Client: The target is the small subunit of molybdopterin converting factor from Actinomycetes: MQFHFSGLLLRFTGYERSVTVEADSLAEAMRSVRVRFPQLGPVLWDDEGRLRQVHRLIVNGEVVAADTDRPLRDGDEVEFLTAVAGG

The starting minibinder is: ESELKRELRRAYREARRRLARLKRESPGLASLVDSMVVVMDPIFNHLIRSPDLSQEDLEEFEQMIENFLN

In silico complex, binder last:
Amino acid sequence: MQFHFSGLLLRFTGYERSVTVEADSLAEAMRSVRVRFPQLGPVLWDDEGRLRQVHRLIVNGEVVAADTDRPLRDGDEVEFLTAVAGG
Amino acid sequence: ESELKRELRRAYREARRRLARLKRESPGLASLVDSMVVVMDPIFNHLIRSPDLSQEDLEEFEQMIENFLN
Repeated sequence: MQFHFSGLLLRFTGYERSVTVEADSLAEAMRSVRVRFPQLGPVLWDDEGRLRQVHRLIVNGEVVAADTDRPLRDGDEVEFLTAVAGG
Repeated sequence: ESELKRELRRAYREARRRLARLKRESPGLASLVDSMVVVMDPIFNHLIRSPDLSQEDLEEFEQMIENFLN
């Protein structure tokens, strides 16, 4: 599966816009990104490992709940959207 | 310190003031505003310490704040 990054998040991925991650679930994929890009940790997740509420998680173009795990396939695409006006 | 870093500090200070105002004006958004500050701080700290801070970085920082507020 692939993660896509944009905007200021690229300062934390070394300007890699897309990365391929081998993961069978969303939770596993997010852990792999956190390990690969440790400077993203404080930006994306709180001290309890939950996605900060200013971010949206997009799977295959659909907003998904960040607190619910789901299976992933090799063709799946995941993106973080930051500073979404969602209040 | 460079002119861009001075501008970034100014943008950060203004963003903090605008976020505080939003929190006062919309108490139902207080948790969301707090979460934005928590995200904004590590981004600011990374940029302000960067030896290669660019005009584009400053503009993206300001755009992130405008996207949240608008």

Where do they meet?

Consultant: The binder's second and third helices cover a hydrophobic patch of the target that includes Leu8, Phe12, Val43, Val54 and Ala83, bordered by Arg11, Arg52 and Gln53. All structures and outcomes here are computed predictions, untested by experiment.

Client: Binder Met36 rests against target Val54 and Ala83. Does M36W make a better or a worse binder?

Consultant: A worse one, by prediction. The mutant has no reliable pose, so I can only infer that tryptophan is too bulky here. Methionine stays.

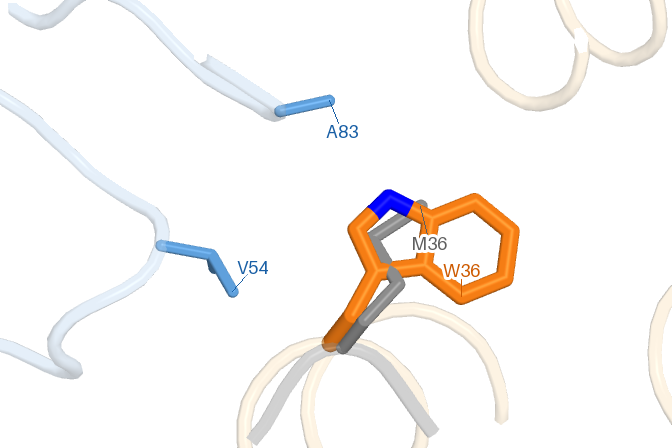
M36W overlaid on the earlier pose beside target Val54 and Ala83, with the old side chain gray, the new one orange and target residues blue. Only one of the repeated predictions is pictured each time, with dashes for its possible hydrogen bonds; a bond that most other predictions lack is treated as absent in the text.

Client: The binder's loop residue Ser50 hydrogen-bonds to target Arg11. Is S50D likely to hurt the interaction?

Consultant: No, predicted binding stays about the same, and serine remains. The aspartate only grazes target Tyr15. Target Arg11 loses its salt bridge to binder Asp52 but gains contacts with binder His46, which may compensate.

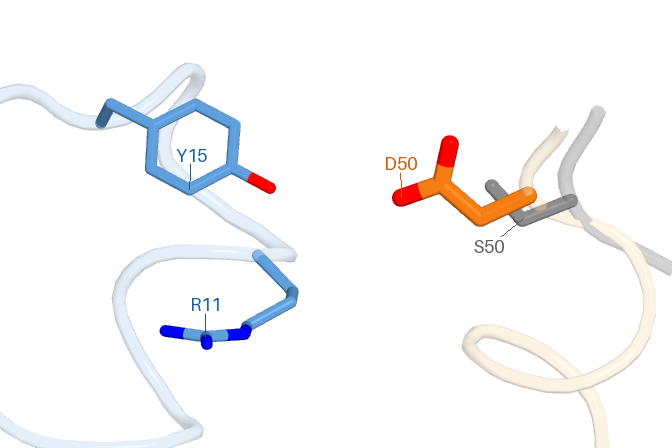
S50D with target Arg11 and Tyr15.

Client: Binder Val39 touches target Arg52, Val54 and His55, while binder Leu47 lies against target Arg11. Keep or cut V39E/L47F?

Consultant: Cut; modelled binding worsens. No dependable pose emerges. Burying glutamate's charge could be costly, but the phenylalanine may also be responsible.

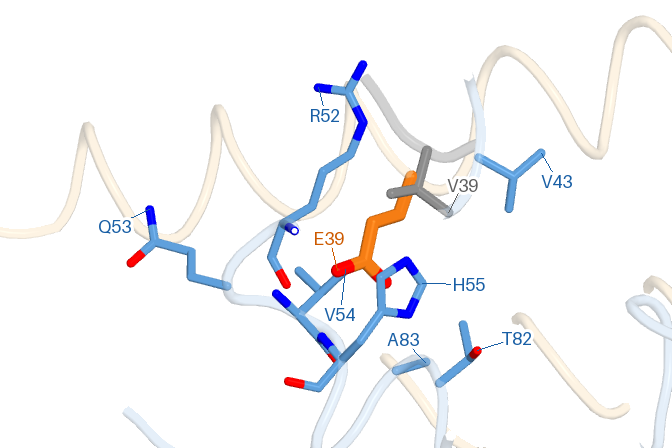
V39E overlaid on the earlier pose, among target Val43, Arg52, Gln53, Val54, His55, Thr82 and Ala83.

Client: Binder Pro42 contacts target Val43, and binder Glu60 contacts target Leu8. What is expected of P42Y/E60Q?

Consultant: A large predicted improvement, making this the running best. Tyr42 spreads across the target's Phe12, Pro42 and Val43 and hydrogen-bonds to its Gln39 backbone, while Gln60 still touches Leu8. The ring plausibly fills more of the patch, and removing proline may steady the second helix, though neither replacement is isolated.

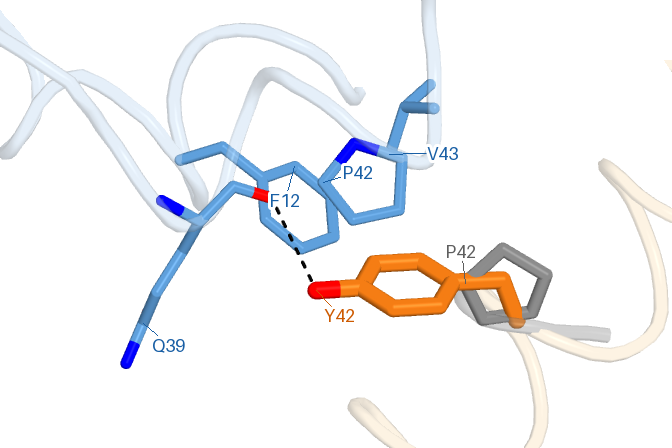
P42Y with target Phe12, Gln39, Pro42 and Val43.

Client: Binder Ser50 bonds to target Arg11, and binder Phe61 leans on target Leu8. Tell me what S50D/F61Y does to affinity.

Consultant: It lowers predicted affinity, so both are dropped. Asp50 takes over the Arg11 salt bridge from binder Asp52, and Tyr61 still meets Leu8. Since S50D alone was neutral earlier, suspicion falls on placing tyrosine's hydroxyl in hydrophobic surroundings.

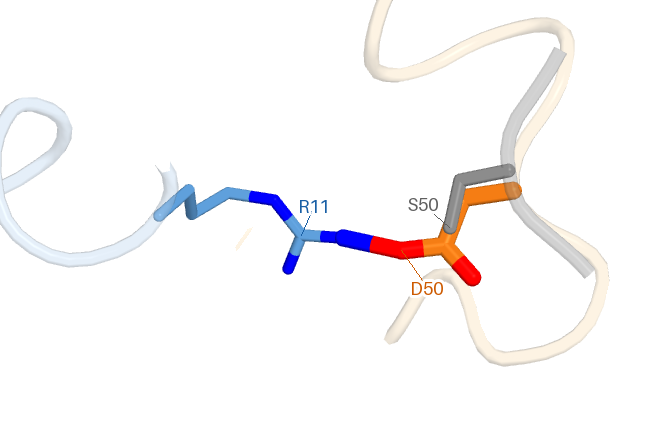
S50D with target Arg11.

Client: Binder Val38 just brushes target Arg52, and binder Glu62 has no consistent target contact. Is V38F/E62A better or worse?

Consultant: Neither; it is predicted to be comparable, and is left out. Phe38 reaches target Pro42 and Arg52, but the binder loses some packing against target Val43, Val54 and Ala83. The gains and losses may cancel.

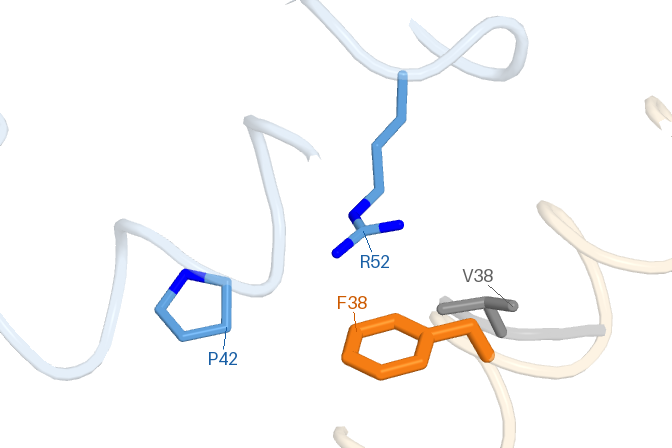
V38F with target Pro42 and Arg52.

Client: In the binder's third helix, Met64 touches target Leu8, Thr82 and Ala83, and Phe68 touches target Val54, Ala83 and Ala85. Would M64R/F68H hurt?

Consultant: Yes, it is expected to, so neither carries forward. Arg64 retains only Leu8, while His68 meets Val54 and Thr82 and forms a backbone hydrogen bond with Ala85. Polar side chains probably suit this greasy surface less well, though either could dominate the loss.

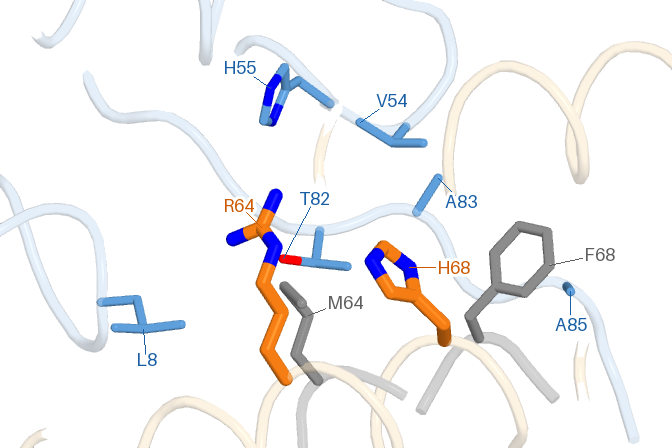
M64R/F68H with target Leu8, Val54, His55, Thr82, Ala83 and Ala85.

Client: Binder Leu32 sits against target Gln53 and Val54. Your call on L32A: keep, cut or indifferent?

Consultant: Cut; computed binding worsens. Alanine scarcely reaches either residue, suggesting that leucine's length supplies useful packing.

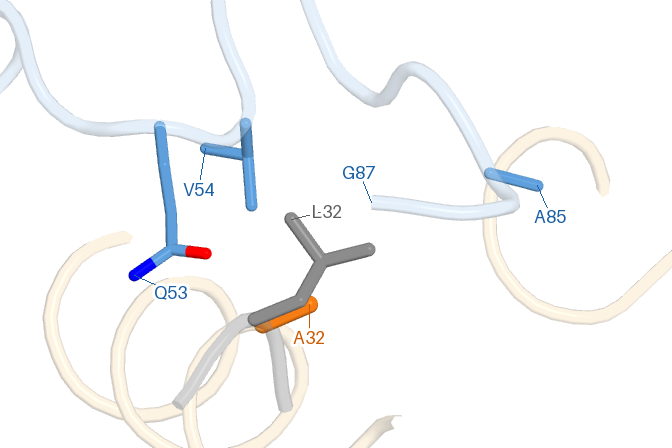
L32A with target Gln53, Val54, Ala85 and Gly87.

Client: Binder His46 lies against target Phe12. How does H46F compare with the running best?

Consultant: Binding is predicted to improve, and the mutant becomes the running best. Phe46 keeps Phe12 and adds target Arg11 and Gln39. A nonpolar ring likely fits better beside Phe12 and the carbon stems of those polar side chains.

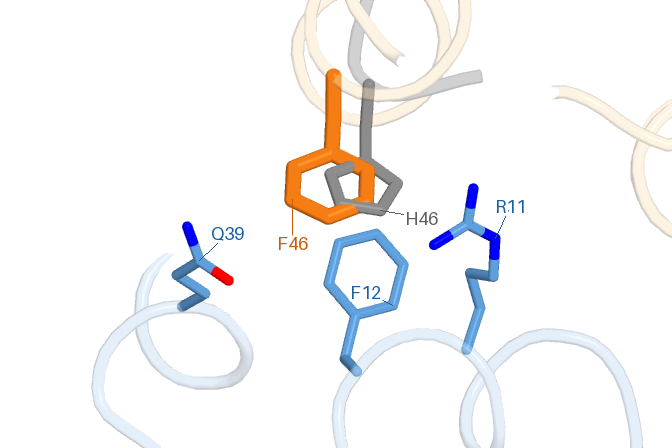
H46F with target Arg11, Phe12 and Gln39.

Client: Binder Met36 touches target Val54 and Ala83, while binder Arg49 makes no lasting target contact. What does M36F/R49N do to affinity?

Consultant: It raises predicted affinity, and both carry forward. Phe36 meets target Val54 and Thr82, and binder Ser35 gains packing and a hydrogen bond to the Val54 backbone. Phenylalanine may fit where tryptophan seemed too large, although Asn49 could contribute.

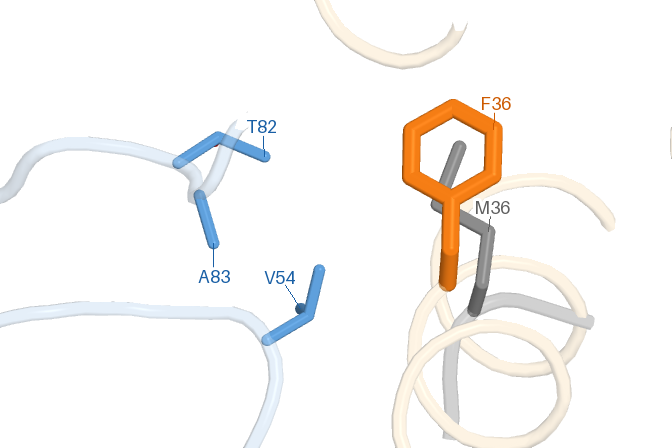
M36F with target Val54, Thr82 and Ala83.

Client: Binder Phe36 contacts target Val54 and Thr82; binder Tyr42 contacts target Pro42, Val43 and the Gln39 backbone. Does F36Y/Y42V make a better or worse binder?

Consultant: Worse, as modelled, so the running best stands. Both new residues keep those packing partners, but Val42 lacks the Gln39 hydrogen bond. That loss, the smaller side chain or the added hydroxyl on Tyr36 could explain it.

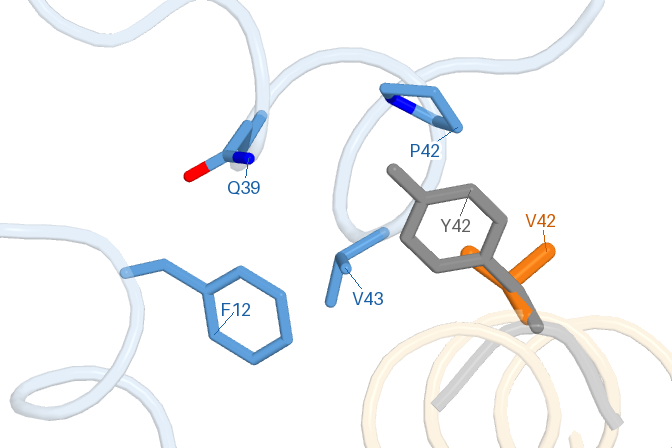
Y42V with target Phe12, Gln39, Pro42 and Val43.

Client: Binder Ile43 nestles among target Leu8, Phe12 and Val43, and binder Leu47 touches target Arg11. Is I43W/L47Y likely to hurt?

Consultant: Yes, predicted binding is far worse, and both are discarded. Trp43 retains only Leu8. Tyr47 keeps Arg11 and hydrogen-bonds to target Tyr15, but the binder's Tyr42 loses its bond to target Gln39, and its Phe46 loses Phe12 and Gln39. The added bulk probably pries these neighbors away.

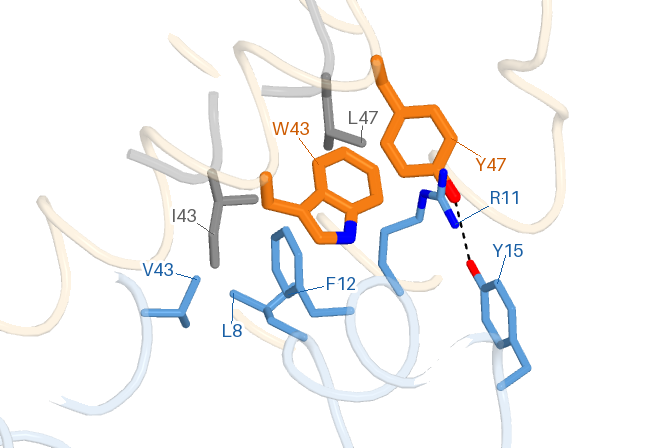
I43W/L47Y with target Leu8, Arg11, Phe12, Tyr15 and Val43.

Client: Binder Phe36 lies on target Val54 and Thr82, and binder Gln60 on target Gly7 and Leu8. Keep or cut F36M/Q60E, which restores two starting residues?

Consultant: Cut; expected binding worsens. Met36 touches target Val54 and Ala83, and Glu60 keeps the same partners. Binder Ser35 loses its packing with Val54, and binder Phe68 its backbone bond to target Ala85. Removing the ring or putting a charge beside Leu8 could each be costly.

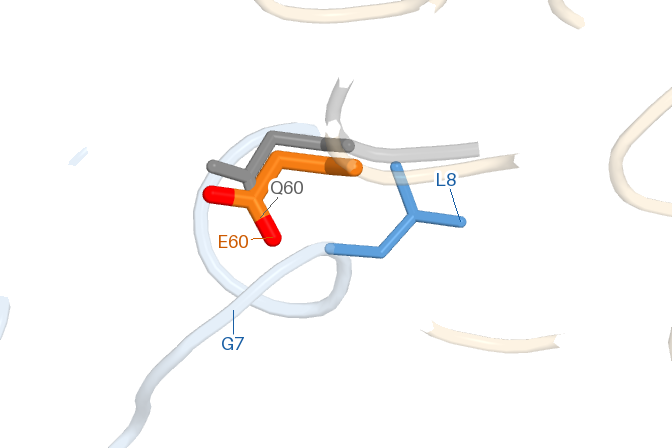
Q60E with target Gly7 and Leu8.

Client: Binder Ser31 hydrogen-bonds to target Gln53. What is the expected outcome of S31N?

Consultant: Comparable predicted binding, so serine stays. Asn31 only skims Gln53, and binder Ser50 loses its bond to target Arg11. Both bonds may be worth little, perhaps because water can replace them.

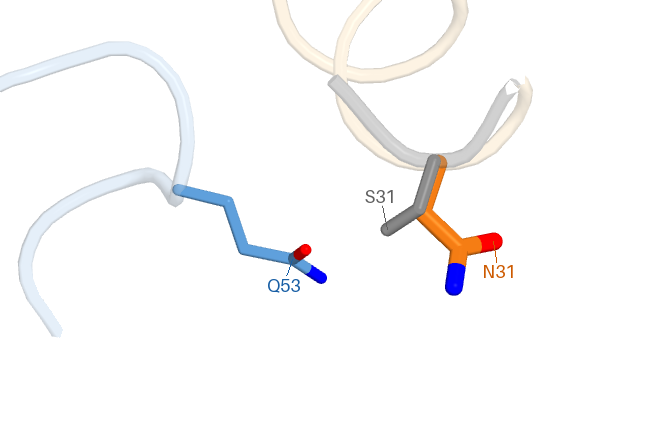
S31N with target Gln53.

Client: Binder Ser35 rests on target Gln53 and Val54 and hydrogen-bonds to their backbones. Tell me what S35D does to affinity.

Consultant: It raises computed affinity, giving a new running best. Asp35 preserves those contacts and adds a salt bridge to target Arg52. That charge pairing seems to outweigh the packing lost between binder Phe36 and target Val54 and Thr82.

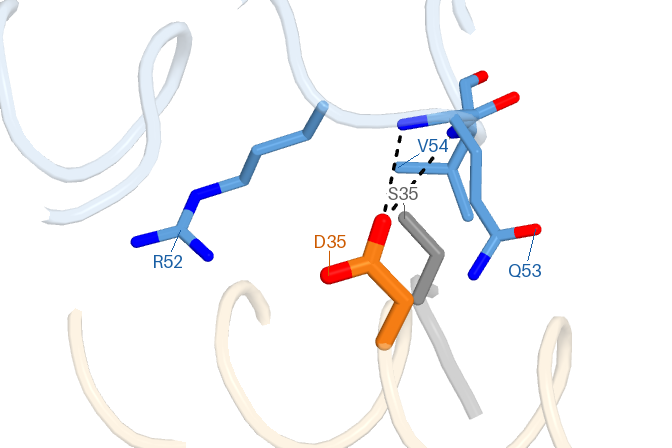
S35D with target Arg52, Gln53 and Val54.

Client: Binder Gln63 touches target Gly87. Is Q63R better or worse?

Consultant: Neither; modelled binding stays comparable, and glutamine remains. Arg63 still touches Gly87, while binder Asn67 loses packing against target Gly86. Arginine gains no salt bridge, which may be why its charge adds nothing.

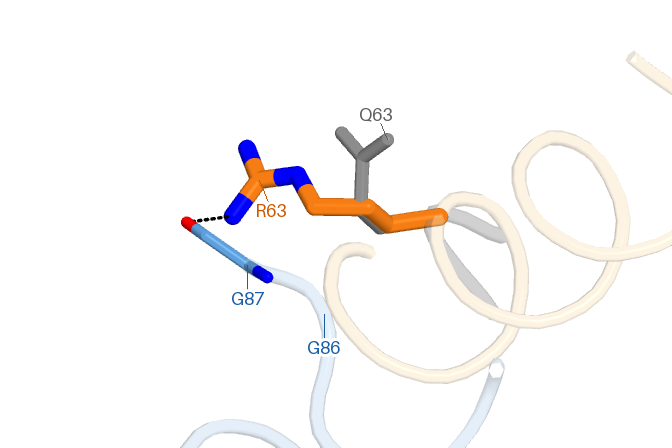
Q63R with target Gly86 and Gly87.

Client: Which design is best overall?

Consultant: The one carrying S35D/M36F/P42Y/H46F/R49N/E60Q, predicted to bind far better than the start, with a confidently modelled interface: ESELKRELRRAYREARRRLARLKRESPGLASLVDDFVVVMDYIFNFLINSPDLSQEDLEQFEQMIENFLN

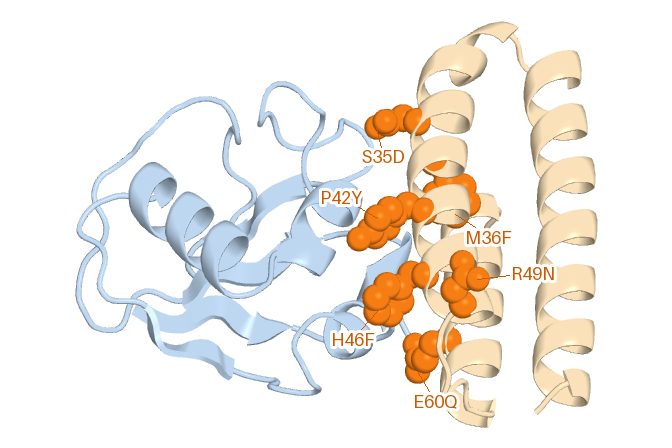
The final complex, with the target pale blue, the binder pale orange and side chains that differ from the start as orange spheres.

Client: What does this target want from a binder?

Consultant: The predictions favor a hydrophobic center on the second helix: Tyr42, Ile43 and Phe46 covering the target's Leu8, Phe12 and Val43, with the tyrosine also bonding to the target's Gln39 backbone. Around it, they favor binder Asp35 pairing with target Arg52, and the long nonpolar Leu32 against target Gln53 and Val54. Binder Asp52 and Asp57 form salt bridges with target Arg11, though neither is varied.

They also lean toward the binder's Phe36, neutral Gln60, and nonpolar Val39, Leu47, Phe61, Met64 and Phe68. As with Tyr42 and Ile43, that evidence comes from paired replacements, and Phe36, Val39, Phe61 and Phe68 are not among the final design's main contacts.

They disfavor tryptophan at binder position 36, alanine at 32, added bulk at 43 and 47 together, and a polar pair at 64 and 68. The replacements at 31, 38, 50, 62 and 63 offer no predicted gain, so a new contact counts for little unless the existing fit survives.